User: How can a small helical binder grip a site made mostly of loops, where oily phenylalanine rings lie among acidic side chains and exposed backbone? The target is nuclear receptor 2C2-associated protein, and the binder is a 67-residue minibinder.

Target sequence: MTHSLVCPETVSRVSSVLNRNTRQFGKKHLFDQDEETCWNSDQGPSQWVTLEFPQLIRVSQLQIQFQGGFSSRRGCLEGSQGTQALHKIVDFYPEDNNSLQTFPIPAAEVDRLKVTFEDATDFFGRVVIYHLRVLGEKV

Starting binder: SARRVLRRRARRLLINFLAYAELAAEHPENSDSEEDFAIIVADLLKKLKKFIEEARRELEEYRRENQ

Predicted starting complex, target first:
Amino acid sequence: MTHSLVCPETVSRVSSVLNRNTRQFGKKHLFDQDEETCWNSDQGPSQWVTLEFPQLIRVSQLQIQFQGGFSSRRGCLEGSQGTQALHKIVDFYPEDNNSLQTFPIPAAEVDRLKVTFEDATDFFGRVVIYHLRVLGEKV
Amino acid sequence: SARRVLRRRARRLLINFLAYAELAAEHPENSDSEEDFAIIVADLLKKLKKFIEEARRELEEYRRENQ
């Protein structure tokens, strides 16, 4: 049964936070289900989110809601188990709008994920994301 | 209500727009070049257009749901 896999025990990190203001723009806003809050990255050539899960998961779908004008033209999902190095799972290509976009993922069993956002639509390379949802099953 | 939805969207728009403007103002190499200045202005206008389109779309959806 497919469900949201991010939980309180999941450890997350992001590449950057605008002005280091974690209260207003920080990573927790990716997962708080609040339509008014978002992660705002700082400037840079690429931005990323890492997730470490307390157990193996079988990821099947990502859902991402950007702020139009601050999206990514190409995303890359990587994953691994245990101490193995990250390996590419899939590339995906978001549209530059405010919809909650769904990206199917080839089934992969991992306990660690990295989502990298390349080719930002913003001049300074920032991304602004209201929701990042990782869907699948616990193994 | 329509007013509450529009206020929330306007607040998000304002926050994201001000954050962009602050970063643009703190990028002196870009502000010192006519080419970079024009690119930054065009990017700001693109963002404003997208914010306006989002707001119009949400208002239209709300009106249909509450007619």
């Amino acid at each position: 049964m497919t469900h949201s896999l991010v939980c309180p025990e999941t450890v997350s990190r992001v590449s950057s936070v605008l002005n280091r203001n974690t209260r207003q723009f920080g990573k927790k806003h990716l997962f708080d289900q609040d339509e008014e809050t978002c992660w705002n990255s700082d400037q840079g050539p690429s931005q990323w989110v890492t997730l470490e899960f307390p157990q193996l998961i079988r990821v099947s779908q990502l859902q991402i809601q950007f702020q139009g004008g601050f999206s990514s033209r190409r995303g890359c999902l990587e994953g691994s188990q245990g101490t193995q190095a990250l390996h590419k799972i899939v590339d995906f290509y978001p549209e530059d709008n405010n919809s909650l976009q769904t990206f199917p993922i080839p089934a992969a069993e991992v306990d660690r994920l990295k989502v990298t956002f390349e080719d930002a639509t913003d001049f300074f390379g920032r991304v602004v994301i209201y929701h990042l949802r990782v869907l699948g099953e616990k193994v | 209500s329509a007013r509450r939805v529009l206020r929330r969207r306007a607040r998000r728009l304002l926050i994201n727009f001000l954050a962009y403007a602050e970063l643009a103002a703190e990028h002196p190499e870009n502000s010192d070049s006519e080419e970079d200045f024009a690119i930054i202005v065009a990017d700001l206008l693109k963002k404003l257009k997208k914010f306006i389109e989002e707001a119009r779309r949400e208002l239209e959806e709300y009106r249909r749901e509450n007619q």

Reply: It has to cover the rings while finding partners for the polar groups it buries. The structures and binding outcomes here are all computed, with none measured.

At the start, the binder's first helix sets Arg8 and Arg11 against the target's Glu36, and Tyr20 against its Phe70 and Phe124. The second helix covers the target's Phe123 and pairs lysines with its Asp96 and Asp122. Each mutant is compared with the template, meaning the best binder so far.

User: Would you keep a mutant with Lys46 to Arg and Glu54 to Met, both in the second helix?

Reply: Predicted binding is about the same, so the template stays. Arg46 lacks the lysine's hydrogen bond to the backbone of the target's Thr121, while Met54 rests against the target's Asn98 as the glutamate does.

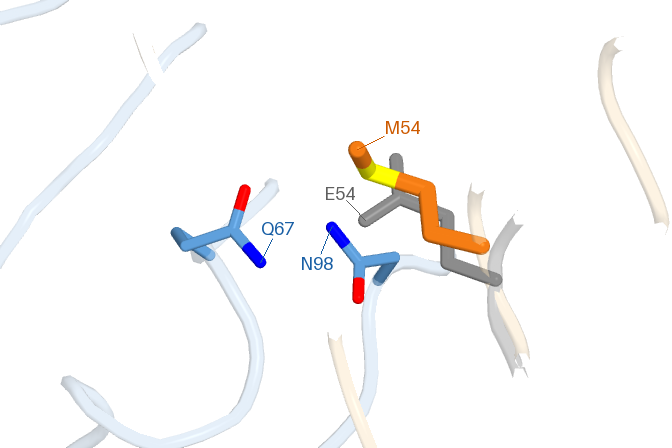
Glu54 to Met near the target's Gln67 and Asn98, with the old side chain gray, the new one orange and target residues blue. The close-ups each come from a single predicted structure, whose polar contacts are dashed; the text counts only contacts that most of the models share.

User: Where does Arg8 to His, in the first helix, stand against the template?

Reply: Behind it in predicted binding. Arg8 forms a salt bridge with the target's Glu36, which the shorter, mostly neutral histidine probably cannot reproduce. The mutant has no reliable bound structure to inspect.

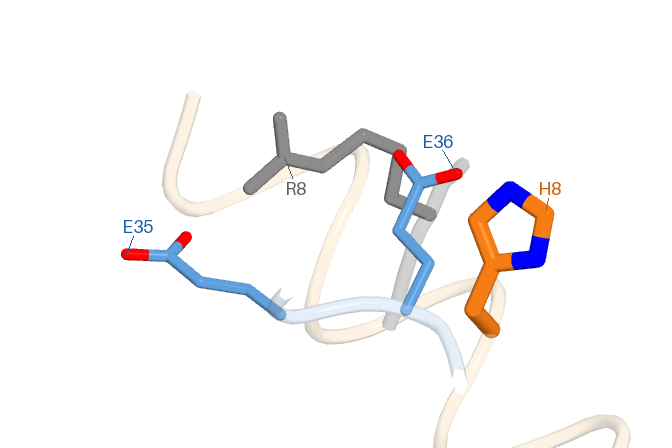
Arg8 to His near the target's Glu35 and Glu36.

User: Are Tyr20 to His and Asp43 to Ala likely to make the binder stickier?

Reply: No, it is predicted to be far less sticky. In the template, Tyr20 lies against the target's Phe70, Asp122 and Phe124, and Asp43 hydrogen-bonds to the backbone of its Phe123. The mutant's placement is uncertain, and either replacement could be responsible.

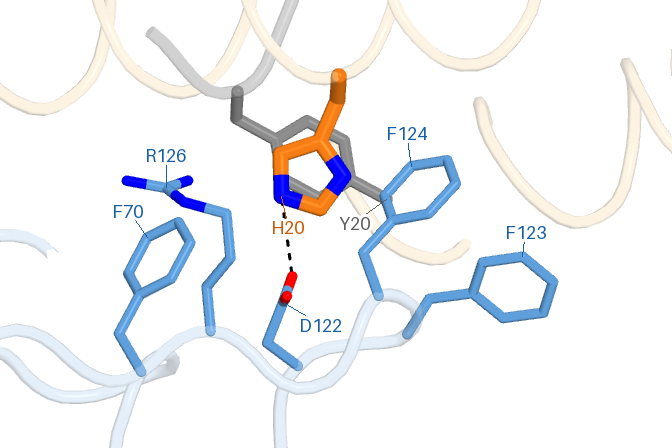
Tyr20 to His near the target's Phe70, Phe124 and Arg126.

User: What would you anticipate from Arg8 to Lys with Tyr20 to Leu?

Reply: Essentially no change in predicted binding, so neither is kept. Lys8 only grazes the target's Glu35, and Leu20 has no lasting partner. The binder's Glu54 gains hydrogen bonds to the backbone of the target's Gly68 and Asn98, which may offset those losses.

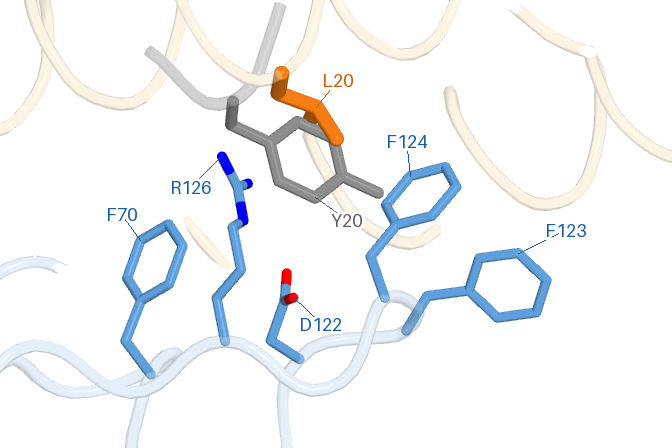
Tyr20 to Leu near the target's Phe70, Phe124 and Arg126.

User: Does Leu23 to Asn, in the first helix, improve the fit?

Reply: Yes, predicted binding improves, and this becomes the template. Leu23 touches the target's Phe124 and Arg126, whereas Asn23 holds on to nothing. The benefit therefore seems indirect: the binder's Val5, Arg12 and Leu13 now meet the target's Glu35, Phe25 and Phe70, respectively.

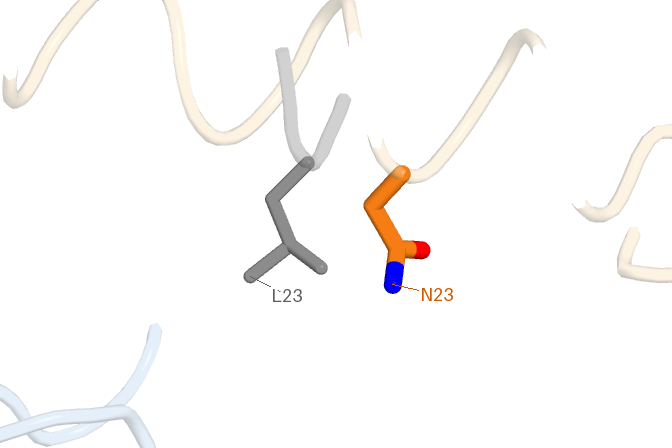
Leu23 to Asn, with the old binder overlaid on the new pose.

User: Does Arg9 to Glu hurt binding?

Reply: Yes, it is predicted to. In the template, Arg9 forms a salt bridge and a backbone hydrogen bond with the target's Glu35 and leans on its Tyr130. Glu9 sits by the target's Asn98 as the binder repositions, plausibly because the acidic loop repels it.

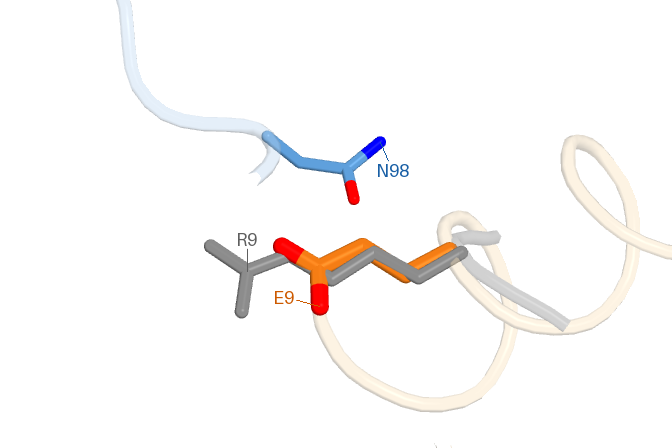
Arg9 to Glu near the target's Asn98.

User: Would you keep or drop Arg9 to Lys?

Reply: Drop it; predicted binding suffers. Lysine preserves the charge but merely brushes the target's Glu35. With both Glu and Lys falling short, the position seems to need arginine's reach and its flat, hydrogen-bonding tip.

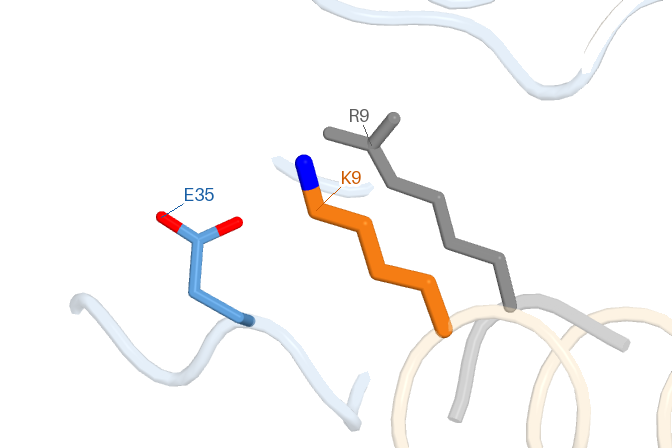
Arg9 to Lys near the target's Glu35.

User: Where does Val5 to Lys, early in the first helix, stand?

Reply: It is predicted to trail the template. Val5 rests on the target's Glu35, but Lys5 finds no regular partner despite its complementary charge. The binder moves, and its Arg9 loses the contact with the target's Tyr130 and the bond to the Glu35 backbone.

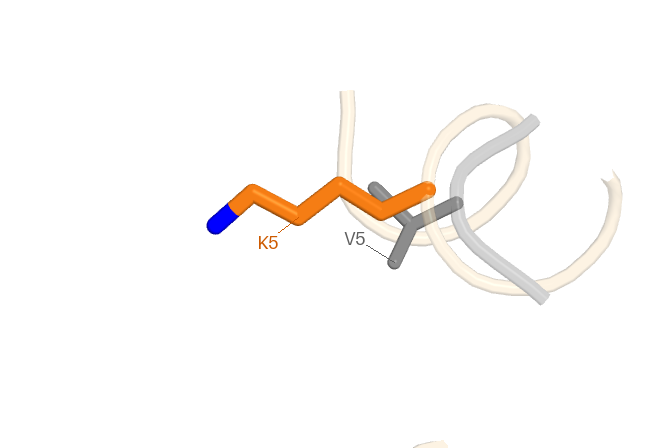
Val5 to Lys, with the old binder overlaid on the new pose.

User: Is Ala19 to Asp, also in the first helix, likely to be stickier?

Reply: No, computed binding is much weaker, with no dependable placement. Ala19 lightly touches the target's Leu18 and Arg126. Aspartate could in principle pair with that arginine, but may be too costly to strip of water in a confined spot.

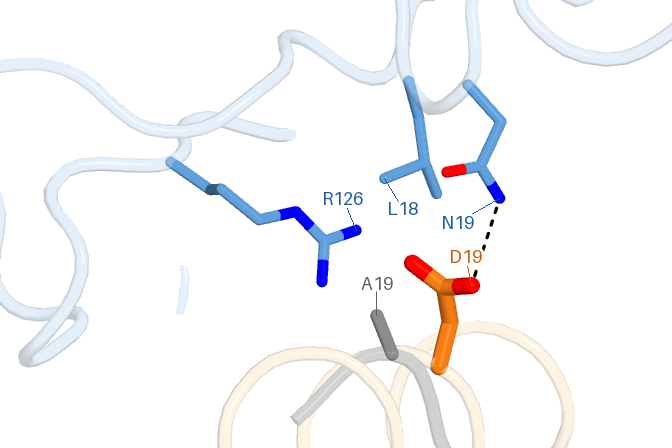
Ala19 to Asp near the target's Leu18, Asn19 and Arg126.

User: What do you expect from Arg12 to Leu with Leu14 to Gln?

Reply: A decline in predicted binding. Arg12 hydrogen-bonds to the backbone of the target's Gln24 and Glu36 and lies against its Phe25 and Cys38. Leu12 cannot make those bonds and touches the target's Tyr130 instead. Position 14 stays clear of the target either way, but glutamine could affect the binder's own packing, so the cause is unresolved.

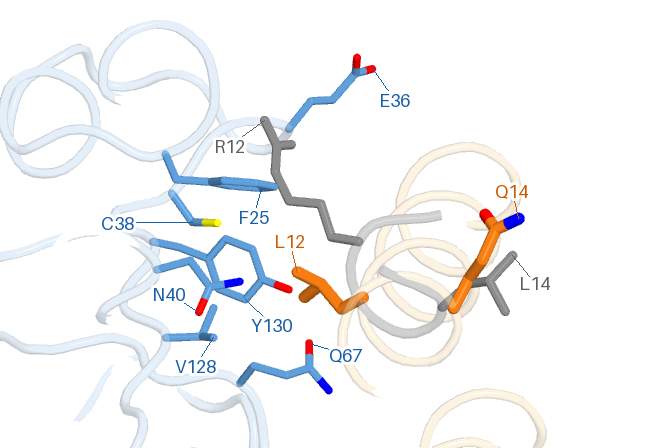
Arg12 to Leu and Leu14 to Gln, with the target's Phe25, Cys38 and Tyr130.

User: Does Arg4 to Glu make the surfaces more complementary?

Reply: No, modelled binding worsens. Arg4 forms a salt bridge with the target's Glu36, while Glu4 makes no lasting contact and the binder settles differently. The acidic loop appears to favor a positive charge here.

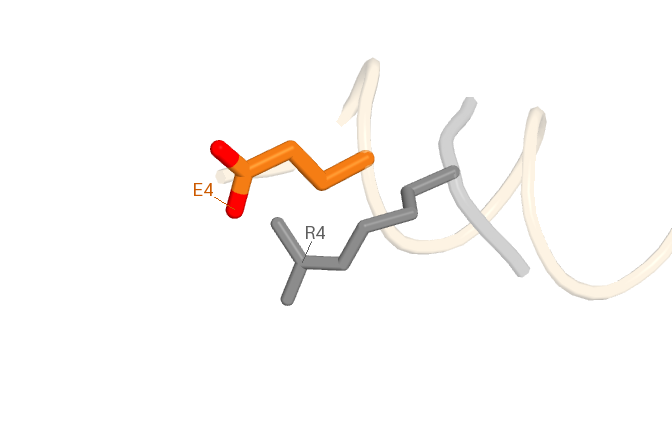
Arg4 to Glu, with the old binder overlaid on the new pose.

User: Do Ile40 to Leu and Glu54 to Gln hurt binding?

Reply: Yes, according to the prediction. In the template, Ile40 covers the target's Phe123 and Phe124, and Glu54 hydrogen-bonds to its Gln67 and the backbone of its Gly68 and Asn98. The mutant's position is too uncertain to show which change matters.

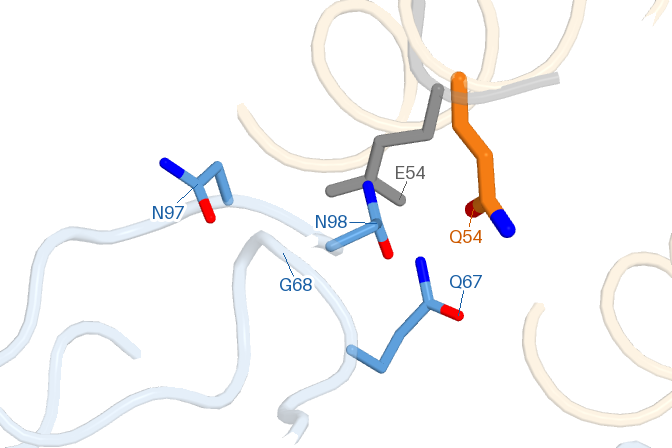
Glu54 to Gln near the target's Gln67, Gly68 and Asn98.

User: Would you keep Ala19 to Arg with Glu58 to Leu?

Reply: I would drop it, as predicted binding falls. Arg19 reaches the target's Phe25, Leu58 loses the glutamate's hydrogen bond to the target's Asn98, and the binder is displaced. Together with the aspartate result, this suggests position 19 prefers a small neutral residue, though Leu58 may contribute.

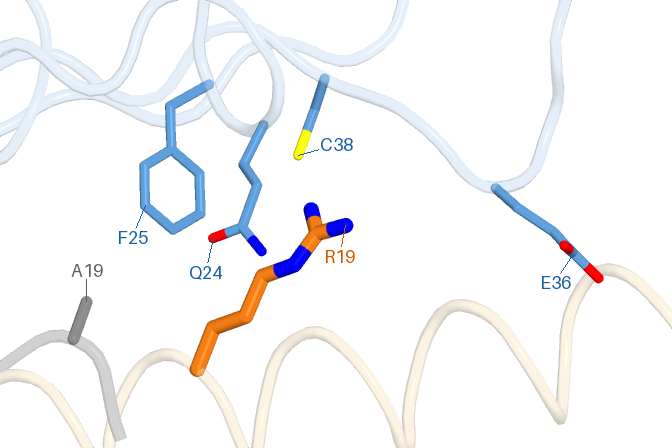
Ala19 to Arg near the target's Gln24 and Phe25.

User: How does Arg8 to Tyr compare with the template?

Reply: Far behind in predicted binding, and without a trustworthy bound structure. Arg8 lies along the target's Glu36. Histidine and tyrosine both fare poorly, while lysine is tolerated in a double mutant, so a flexible, positive side chain probably suits this spot better than a ring.

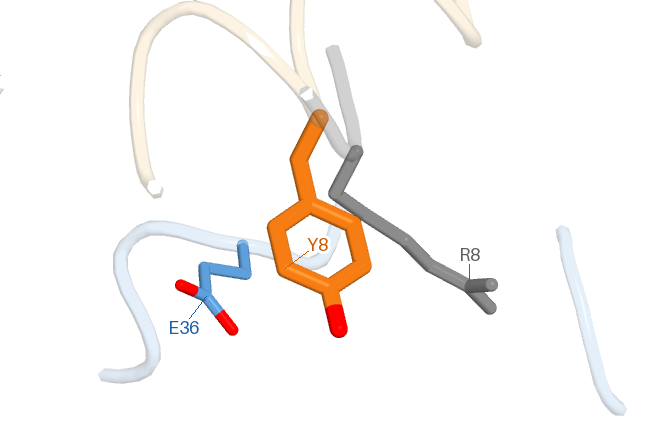
Arg8 to Tyr beside the target's Glu36.

User: Is Glu54 to Gln alone likely to be stickier?

Reply: No, it is likely less sticky, by the prediction. Gln54 still hydrogen-bonds to the target's Gln67 and Asn98, but loses the backbone bonds to its Gly68 and Asn98. A carboxylate may accept those better. The methionine mutant's even result comes from the starting template, which lacks these bonds anyway.

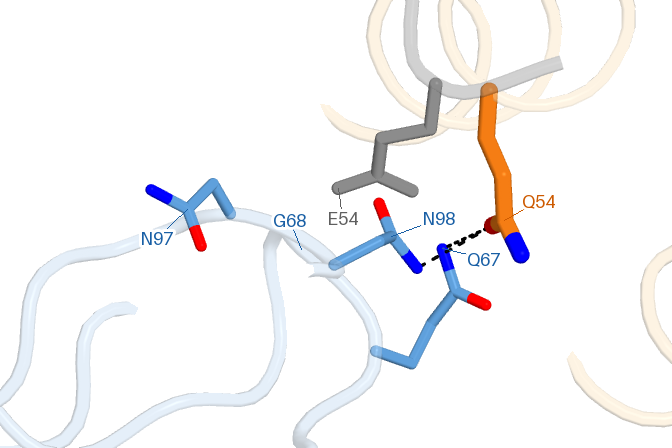
Glu54 to Gln with the target's Gln67, Asn97 and Asn98.

User: What would you anticipate from Phe51 to Tyr with Glu54 to Met?

Reply: Weaker predicted binding, with the placement in doubt. Phe51 only skims the target's Gln67 in the template, and methionine cannot replace Glu54's hydrogen bonds. That loss is a plausible cause, but the tyrosine is not tested separately.

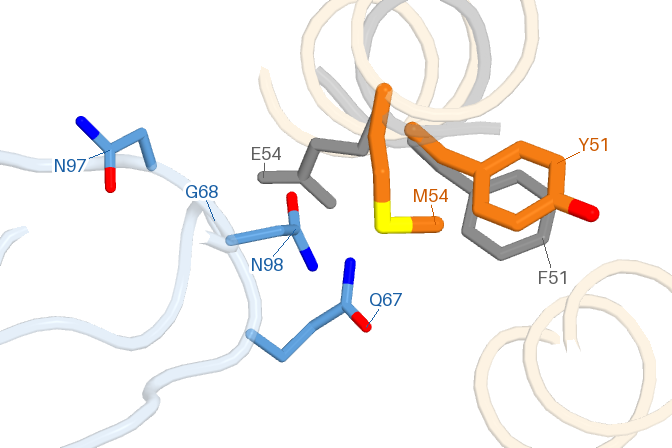
Phe51 to Tyr and Glu54 to Met near the target's Gln67 and Asn98.

User: Do Arg12 to Leu and Tyr20 to Ala improve complementarity?

Reply: Yes, predicted binding improves greatly, and this is the new template. Leu12 gives up the arginine's backbone bonds and nestles against the target's Phe25, Cys38 and Gln67. Ala20 retains contact with the target's Phe124, and the binder's Arg9 switches from the target's Glu35 to its Gln67 and Asn98.

Smaller side chains may let the helix seat more snugly. Neither replacement earns the credit alone, especially as Leu12 does worse when paired with Gln14.

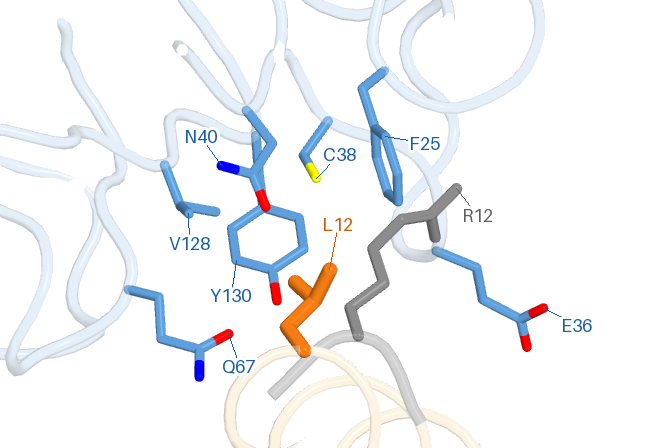
Arg12 to Leu among the target's Phe25, Cys38 and Gln67.

User: Do Val5 to Arg and Lys46 to His hurt binding?

Reply: No, predicted binding is essentially unchanged, and the template stays. Val5 and Lys46 have only glancing contacts here, with the target's Glu35 and Thr121. Arg5 finds no stable partner, and His46 meets the target's Phe123 as the binder's Ile39 leaves it, perhaps an even trade.

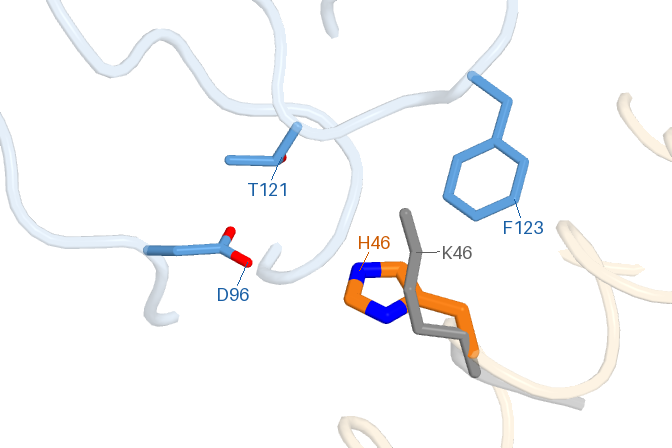
Lys46 to His near the target's Thr121 and Phe123.

User: Which design comes out best, and what does this target want?

Reply: The best carries Leu23 to Asn, Arg12 to Leu and Tyr20 to Ala. It is predicted to bind far better than the start, with a confidently modelled interface.

Final binder: SARRVLRRRARLLLINFLAAAENAAEHPENSDSEEDFAIIVADLLKKLKKFIEEARRELEEYRRENQ

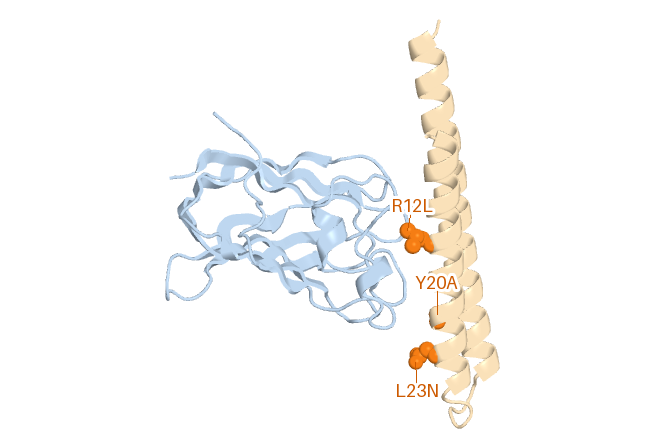
The final complex, with the target pale blue, the binder pale orange and the changed side chains as orange spheres.

The predictions favor a first helix with Arg4 and Arg8 beside the target's Glu36, and arginine at position 9. The binder's Leu12, Leu13 and Ile15 supply nonpolar cover for the target's Phe25 and Phe70, and its Asn16 hydrogen-bonds to the target's Asn40. Alanine suits position 19, and position 20 when paired with Leu12, while asparagine beats leucine at 23.

On the second helix, Ile39 and Ile40 cover the target's Phe123 and Phe124. The binder's Asp43, Lys47 and Lys50 pair with the target's Arg126, Asp122 and Asp96, respectively, though none is tested alone. Glutamate is favored at 54, bonding to the backbone of the target's Asn98.

The predictions argue against acids at binder positions 4 and 9, rings at 8 and charged residues at 19. They also caution against assuming that similar side chains are interchangeable, since lysine at 9 and glutamine at 54 both lose ground.